The surface this nanobody covers on TonB, an energy transducer from Pseudescherichia sp., is made of an exposed strand edge, the loop that follows it, and the neighboring N-terminal segment. In the starting design, the binder's CDR3 loop lies along that strand and pairs with it, backbone to backbone. All structures and binding effects described here come from computation, and none was measured in a laboratory.

Target sequence: MEKPAYPIYASKNGISGVVRFRYDVDAQGKVSQMRITQSSPDHLFDDAVIRAVAKWRFEQNKPAKNLSMTVYMKAAKPALVVAP

Starting nanobody: QVQLVESGGGLVQAGGSLRLSCAASGSISRFDEMGWYRQAPGKQREVVATSTSSGSTTYADSVKGRFTISRDNDKNTVDLQMNNLKPEDTADYYCRADRRLSPGEYVIYWGQGTQVTVSS

Here is the predicted structure of the unmutated complex.
Amino acid sequence: MEKPAYPIYASKNGISGVVRFRYDVDAQGKVSQMRITQSSPDHLFDDAVIRAVAKWRFEQNKPAKNLSMTVYMKAAKPALVVAP
Amino acid sequence: QVQLVESGGGLVQAGGSLRLSCAASGSISRFDEMGWYRQAPGKQREVVATSTSSGSTTYADSVKGRFTISRDNDKNTVDLQMNNLKPEDTADYYCRADRRLSPGEYVIYWGQGTQVTVSS
């Protein structure tokens, strides 16, 4: 499953976020009708998530509607940035 | 909380080698997938290599045969051996680790990055 790329601005500034969305899967196993229902920070991660989800592929001939996903994007901090 | 610490970047001449290392620590002891991404100035971030906890790997076409990803599940590390480096490999390299929390929830952690510069 394709994973969202971290936006440069968010990565360099250590900004974490969440995108919640609903989506359908068509008979060809492609995502359709993607609908973002929550985005925090507002719009910051949306494009990265949309681009990744557009590349998702599922089993053919098993369409589904109104599936949901929450993606937490975390800027992981170094364990010890030690300034003595 | 989860921390990712990348190391191993630097300046190297074309044809040279570097080994990147990423150590994960904190409240999550197992990740489903770990990997390396890179971003050159003015370009979108791209996947370089990924490794699942079961040992399945993927590579970008541009690095196949030159880069090798390896993972140590006990130490929660993922390394990228980069051989036959080219100026086109110049980028910031980012460690990523992710885990499915539930059927509809996914968490993705990104490190701060390490710079690789390949001089011609």

Residues are numbered sequentially along each chain, rather than by an antibody scheme. Each variant makes one substitution in the running best, which is initially the starting design.

## Aspartate 98 to glutamate

Changing aspartate 98 to glutamate in CDR3 decreases predicted affinity sharply. The binder's Asp98 forms a salt bridge with the target's Lys3. Glutamate keeps the charge and adds a methylene group, yet the variant has no reliable modelled pose, so the position of the charge may matter.

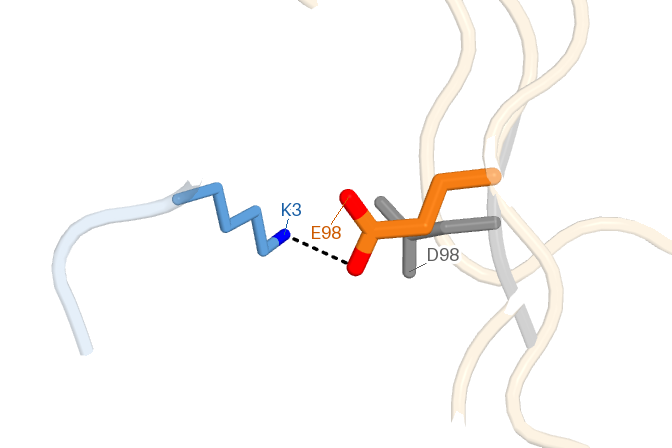
Aspartate 98 to glutamate near the target's Lys3, with the old side chain in gray, the new one in orange and the target in blue. In every panel, a dashed line is a polar contact in that particular model; the description keeps to bonds found in a majority of the models.

## Arginine 96 to glutamine

With arginine 96 changed to glutamine, also in CDR3, computed binding goes up. Arg96 rests against the target's Lys3, bringing positive charges close together. Glutamine keeps the contact without the charge, which probably relieves repulsion.

Elsewhere, the binder's Trp110 gains a hydrogen bond to the backbone of the target's Pro4, while the binder's Tyr106 loses one to Lys3. This variant becomes the running best.

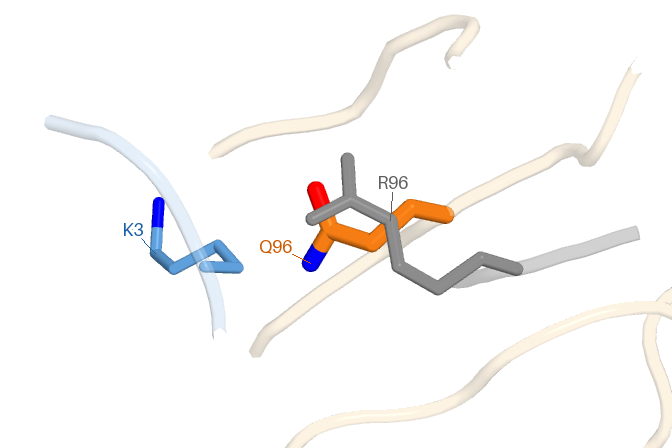
Arginine 96 to glutamine, beside the target's Lys3.

## Tyrosine 109 to aspartate

The substitution of tyrosine 109 to aspartate is predicted to be very damaging. Tyr109, late in CDR3, lies against the target's Lys74. Aspartate still touches that lysine but makes no salt bridge, and the binder's Tyr37 loses a hydrogen bond to the backbone of the target's Lys3. An opposite charge seems a poor exchange for a broad ring.

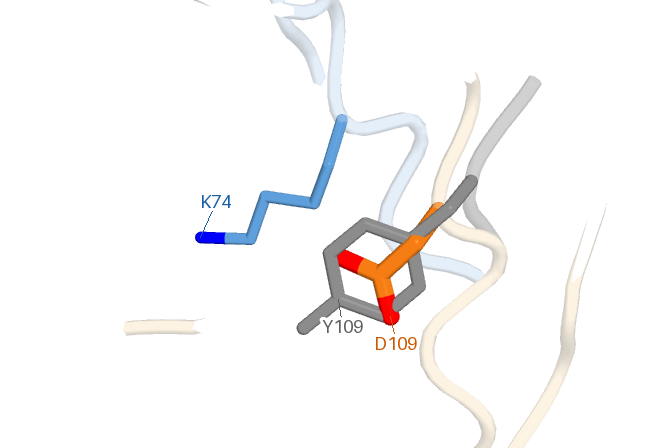
Tyrosine 109 to aspartate, with the target's Lys74.

## Tyrosine 109 to lysine

For tyrosine 109 to lysine, the predicted effect is strongly negative. The ring that met the target's Lys74 is gone, and no dependable complex emerges. Like charges could contribute, but aspartate also fares badly, making loss of the ring the simpler explanation.

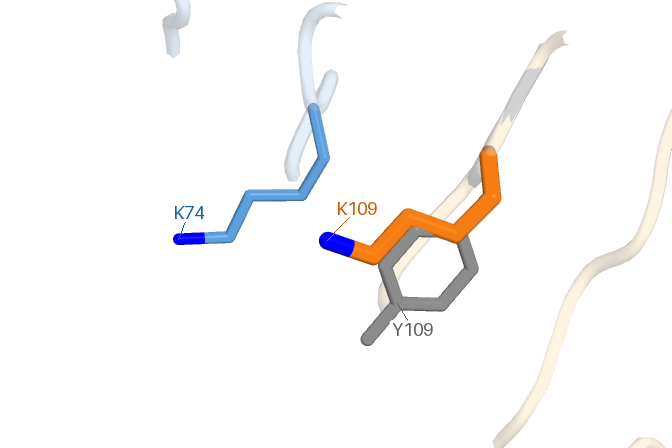
Tyrosine 109 to lysine near the target's Lys74, with the variant laid onto the earlier design's pose.

## Tyrosine 109 to glycine

Computed binding goes down steeply when tyrosine 109 changes to glycine. Without a side chain, the position only grazes the target's Lys74, and the binder's Leu101 and Glu105 lose packing along the target strand. Removing the ring may unsettle the wider loop.

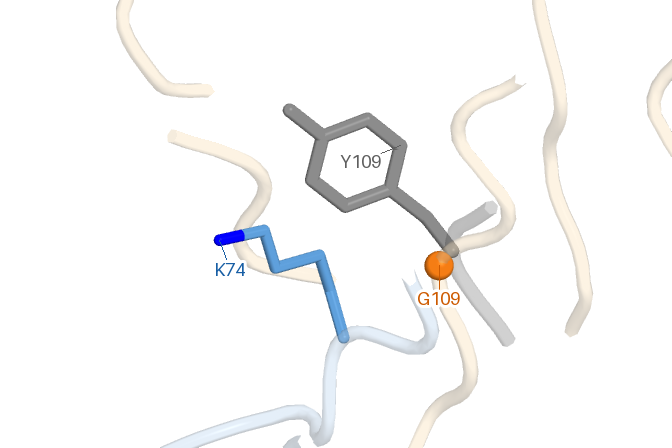
Tyrosine 109 to glycine, next to the target's Lys74.

## Glutamate 33 to aspartate

In CDR1, changing glutamate 33 to aspartate decreases predicted affinity. Both residues form a salt bridge with the target's Lys3. However, the binder's Asp98 no longer packs against that lysine, and its Trp110 loses contact with the target's Ala5. The shorter acid may maintain its bridge at the expense of the surrounding fit.

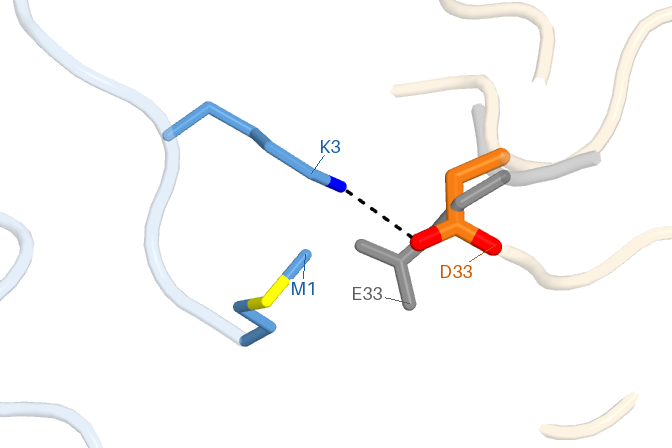
Glutamate 33 to aspartate, shown with the target's Met1 and Lys3.

## Isoleucine 108 to aspartate

Isoleucine 108 to aspartate has a large negative predicted effect. This CDR3 isoleucine nestles against the target's Lys3, Pro4, Val71 and Met73, while its backbone hydrogen-bonds with Tyr72 and Lys74. With aspartate, the binder finds no convincing pose, plausibly because a charged group is costly to bury in such greasy surroundings.

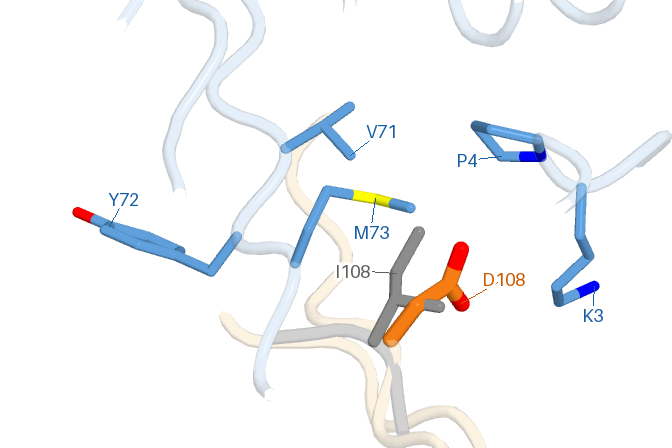
Isoleucine 108 to aspartate, among the target's Lys3, Pro4, Val71, Tyr72 and Met73.

## Isoleucine 108 to glycine

Predicted affinity decreases greatly with isoleucine 108 to glycine, and the binder's placement is again uncertain. Glycine could in principle make the same backbone hydrogen bonds, but it offers nothing to the target's hydrophobic patch and favors strands less. The pairing appears to need side-chain support.

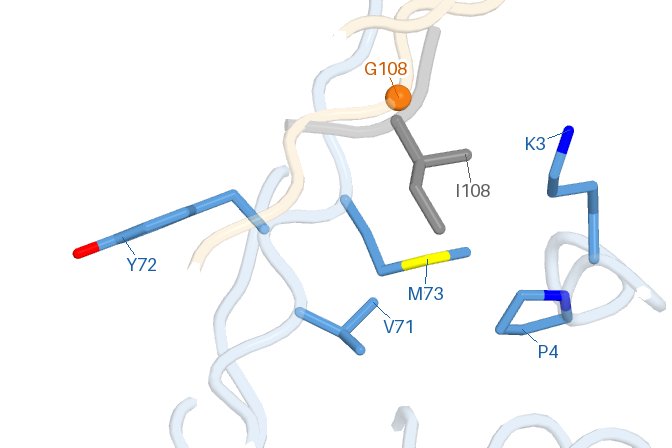
Isoleucine 108 to glycine, facing the target's Lys3, Pro4, Val71, Tyr72 and Met73.

## Aspartate 98 to glutamate, alongside Gln96

Changing aspartate 98 to glutamate, now in the design carrying Gln96, makes computed binding go down. Glutamate retains both the packing and the salt bridge with the target's Lys3, but the binder's Tyr37 loses its hydrogen bond to that lysine's backbone. In both backgrounds, the shorter acid seems to fit better.

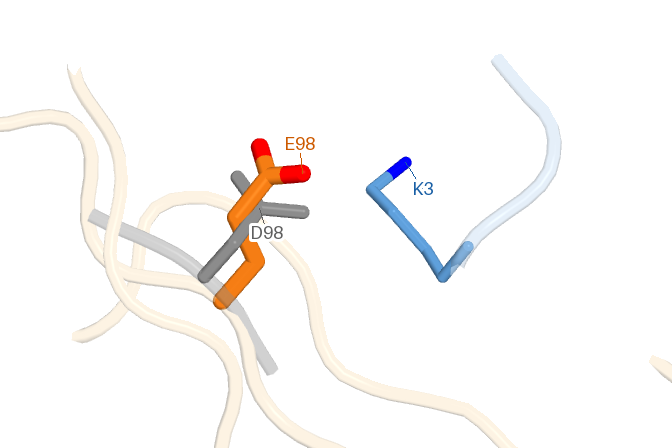
Aspartate 98 to glutamate, beside the target's Lys3.

## Tyrosine 109 to glutamine

Tyrosine 109 to glutamine is predicted to be damaging, though less so than the earlier substitutions here. Glutamine still packs against the target's Lys74, but the binder loses contacts with the target's Ala5 and Thr70. A long, neutral side chain may substitute only partly for the ring.

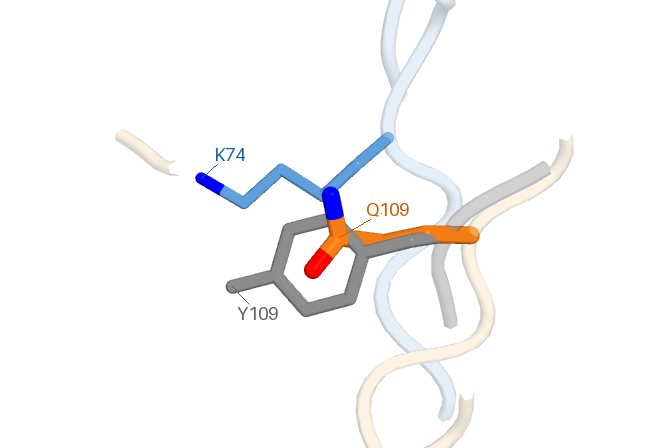
Tyrosine 109 to glutamine, with the target's Lys74.

## Isoleucine 108 to valine

When isoleucine 108 changes to valine, predicted affinity increases. Valine keeps the backbone bonds to the target's Tyr72 and Lys74 and the packing against Lys3 and Met73, while giving up Pro4 and Val71.

Those losses do not explain the gain. Valine remains hydrophobic and beta-branched, which suits a strand, and its smaller size may ease crowding. The running best now carries Gln96 and Val108.

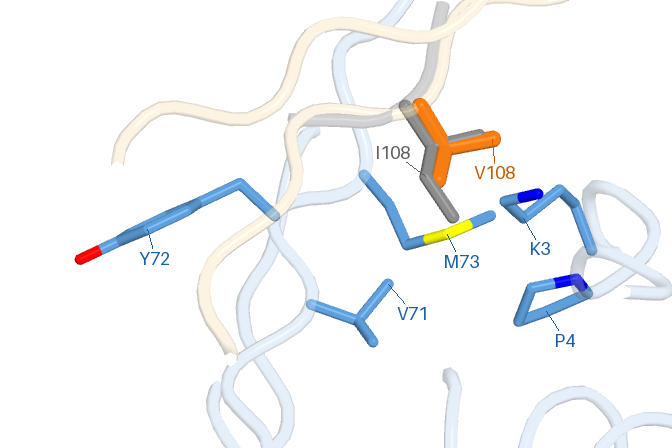
Isoleucine 108 to valine, among the target's Lys3, Pro4, Val71, Tyr72 and Met73.

## Glutamate 105 to aspartate

The predicted effect of glutamate 105 to aspartate, in CDR3, is negative. Glu105 lies against the target's Thr70 and Tyr72 and hydrogen-bonds to the tyrosine. Aspartate bonds to Thr70 instead and loses the packing, suggesting that it is too short to engage Tyr72.

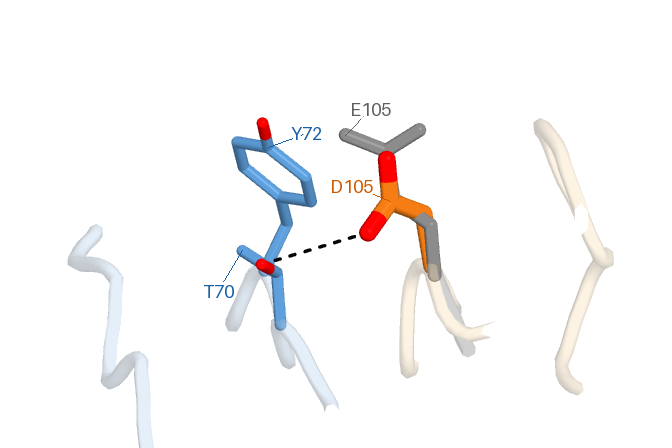
Glutamate 105 to aspartate, near the target's Thr70 and Tyr72.

## Tyrosine 106 to isoleucine

Changing tyrosine 106 to isoleucine is predicted to be advantageous. The CDR3 tyrosine touches the target's Met1 and Met69. Isoleucine lets go of Met1, keeps Met69 and picks up Lys3 and Val71, with the backbone bonds to Thr70 and Tyr72 intact.

The binder's Glu105 loses its packing, but a branched hydrophobe at 106 probably suits the paired strands well enough to compensate. Ile106 joins Gln96 and Val108 in the running best.

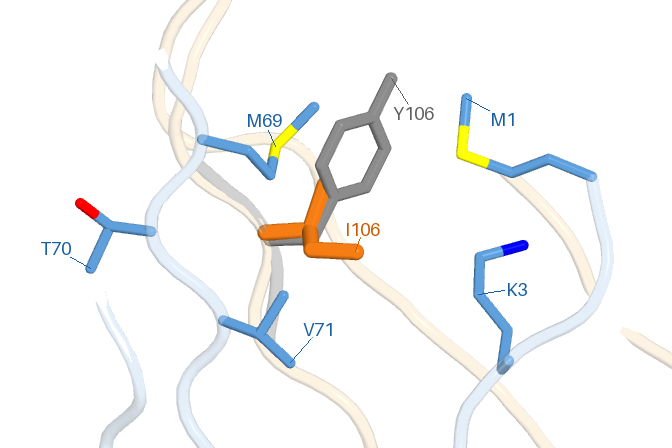
Tyrosine 106 to isoleucine, with the target's Met1, Lys3, Met69, Thr70 and Val71.

## Valine 108 to serine

Valine 108 to serine sends computed binding far down. Serine preserves the backbone bonds to the target's Tyr72 and Lys74 but loses the packing against Lys3 and Met73. As with aspartate and glycine, the likely deficit is hydrophobic bulk. Even new backbone bonds from the binder's Trp110 to the target's Lys74 and Ala76 do not make up the difference.

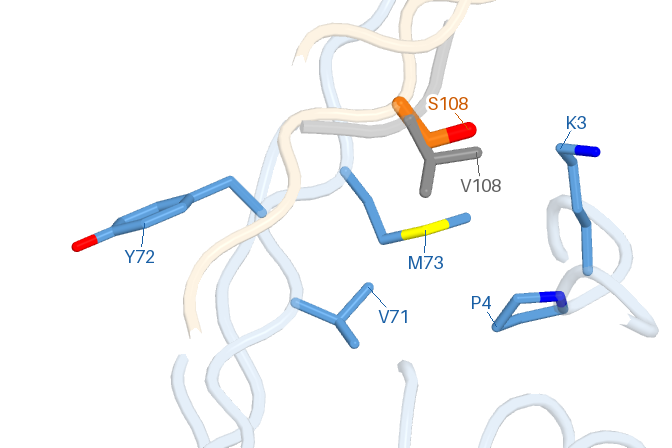
Valine 108 to serine, facing the target's Lys3, Pro4, Val71, Tyr72 and Met73.

## Glutamate 105 to methionine

With glutamate 105 changed to methionine, predicted affinity decreases sharply, and no trustworthy pose remains. Methionine has similar reach but lacks the carboxylate that accepts a hydrogen bond from the target's Tyr72. Taken with the aspartate variant, this suggests that both length and a polar tip matter.

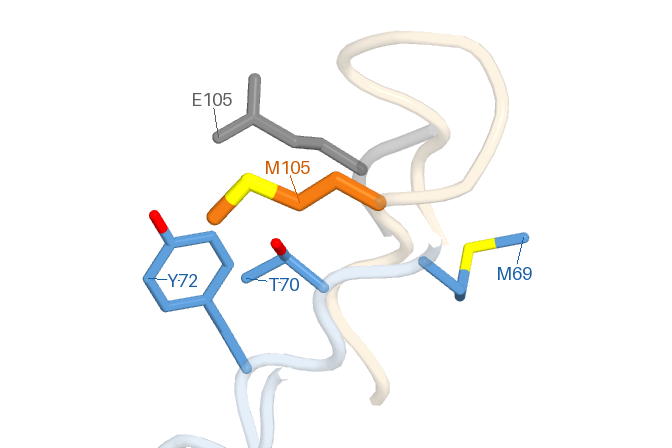
Glutamate 105 to methionine near the target's Met69, Thr70 and Tyr72, with the variant laid onto the earlier design's pose.

## Tyrosine 109 to leucine

Tyrosine 109 to leucine is predicted to be highly damaging. Leucine still rests on the target's Lys74, so the contacts leave the drop unexplained. Every replacement tried here lacks an aromatic ring, whose flat face can lie along a lysine and interact with its charge. That may be what is missing.

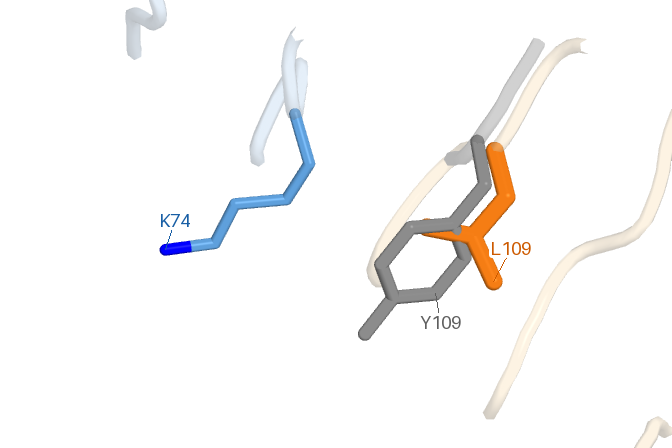
Tyrosine 109 to leucine, beside the target's Lys74.

## What this TonB surface wants

The best design overall combines arginine 96 to glutamine, tyrosine 106 to isoleucine and isoleucine 108 to valine. Its predicted affinity is far higher than that of the starting design, and its interface is modelled with confidence.

Final nanobody: QVQLVESGGGLVQAGGSLRLSCAASGSISRFDEMGWYRQAPGKQREVVATSTSSGSTTYADSVKGRFTISRDNDKNTVDLQMNNLKPEDTADYYCQADRRLSPGEIVVYWGQGTQVTVSS

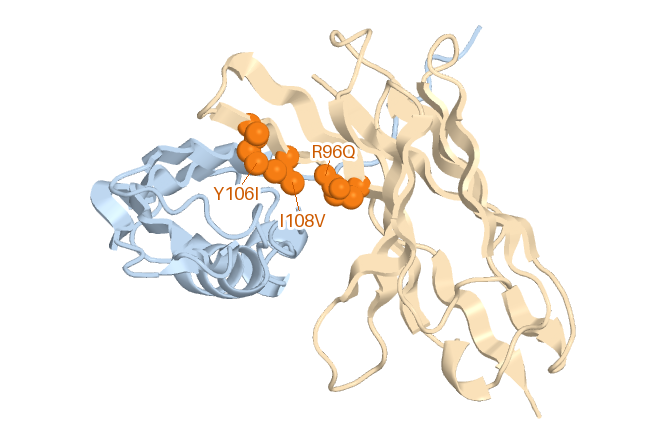
The whole final complex, with the target in pale blue, the binder in pale orange and the side chains that differ from the start as orange spheres.

The predictions favor a CDR3 that pairs its backbone with the target's Thr70, Tyr72 and Lys74. Branched hydrophobic side chains suit binder positions 106 and 108, with isoleucine near the target's Met69 and Val71 and valine against Met73. Between and beyond them, the preferred binder residues are Glu105, reaching the target's Tyr72, and Tyr109, lying on its Lys74.

The other focus is the target's Lys3, where computed binding is best with the binder's Glu33 and Asp98 as salt-bridge partners and a neutral Gln96 alongside. The binder's Trp110, never varied, covers the target from Lys3 to Tyr6.

The predictions argue against a positive charge at binder position 96, glycine or polar residues at 108, losing the ring at 109, and removing the carboxylate at 105. They also disfavor swapping aspartate and glutamate at 33, 98 or 105, where side-chain length appears to matter even when the charge stays the same.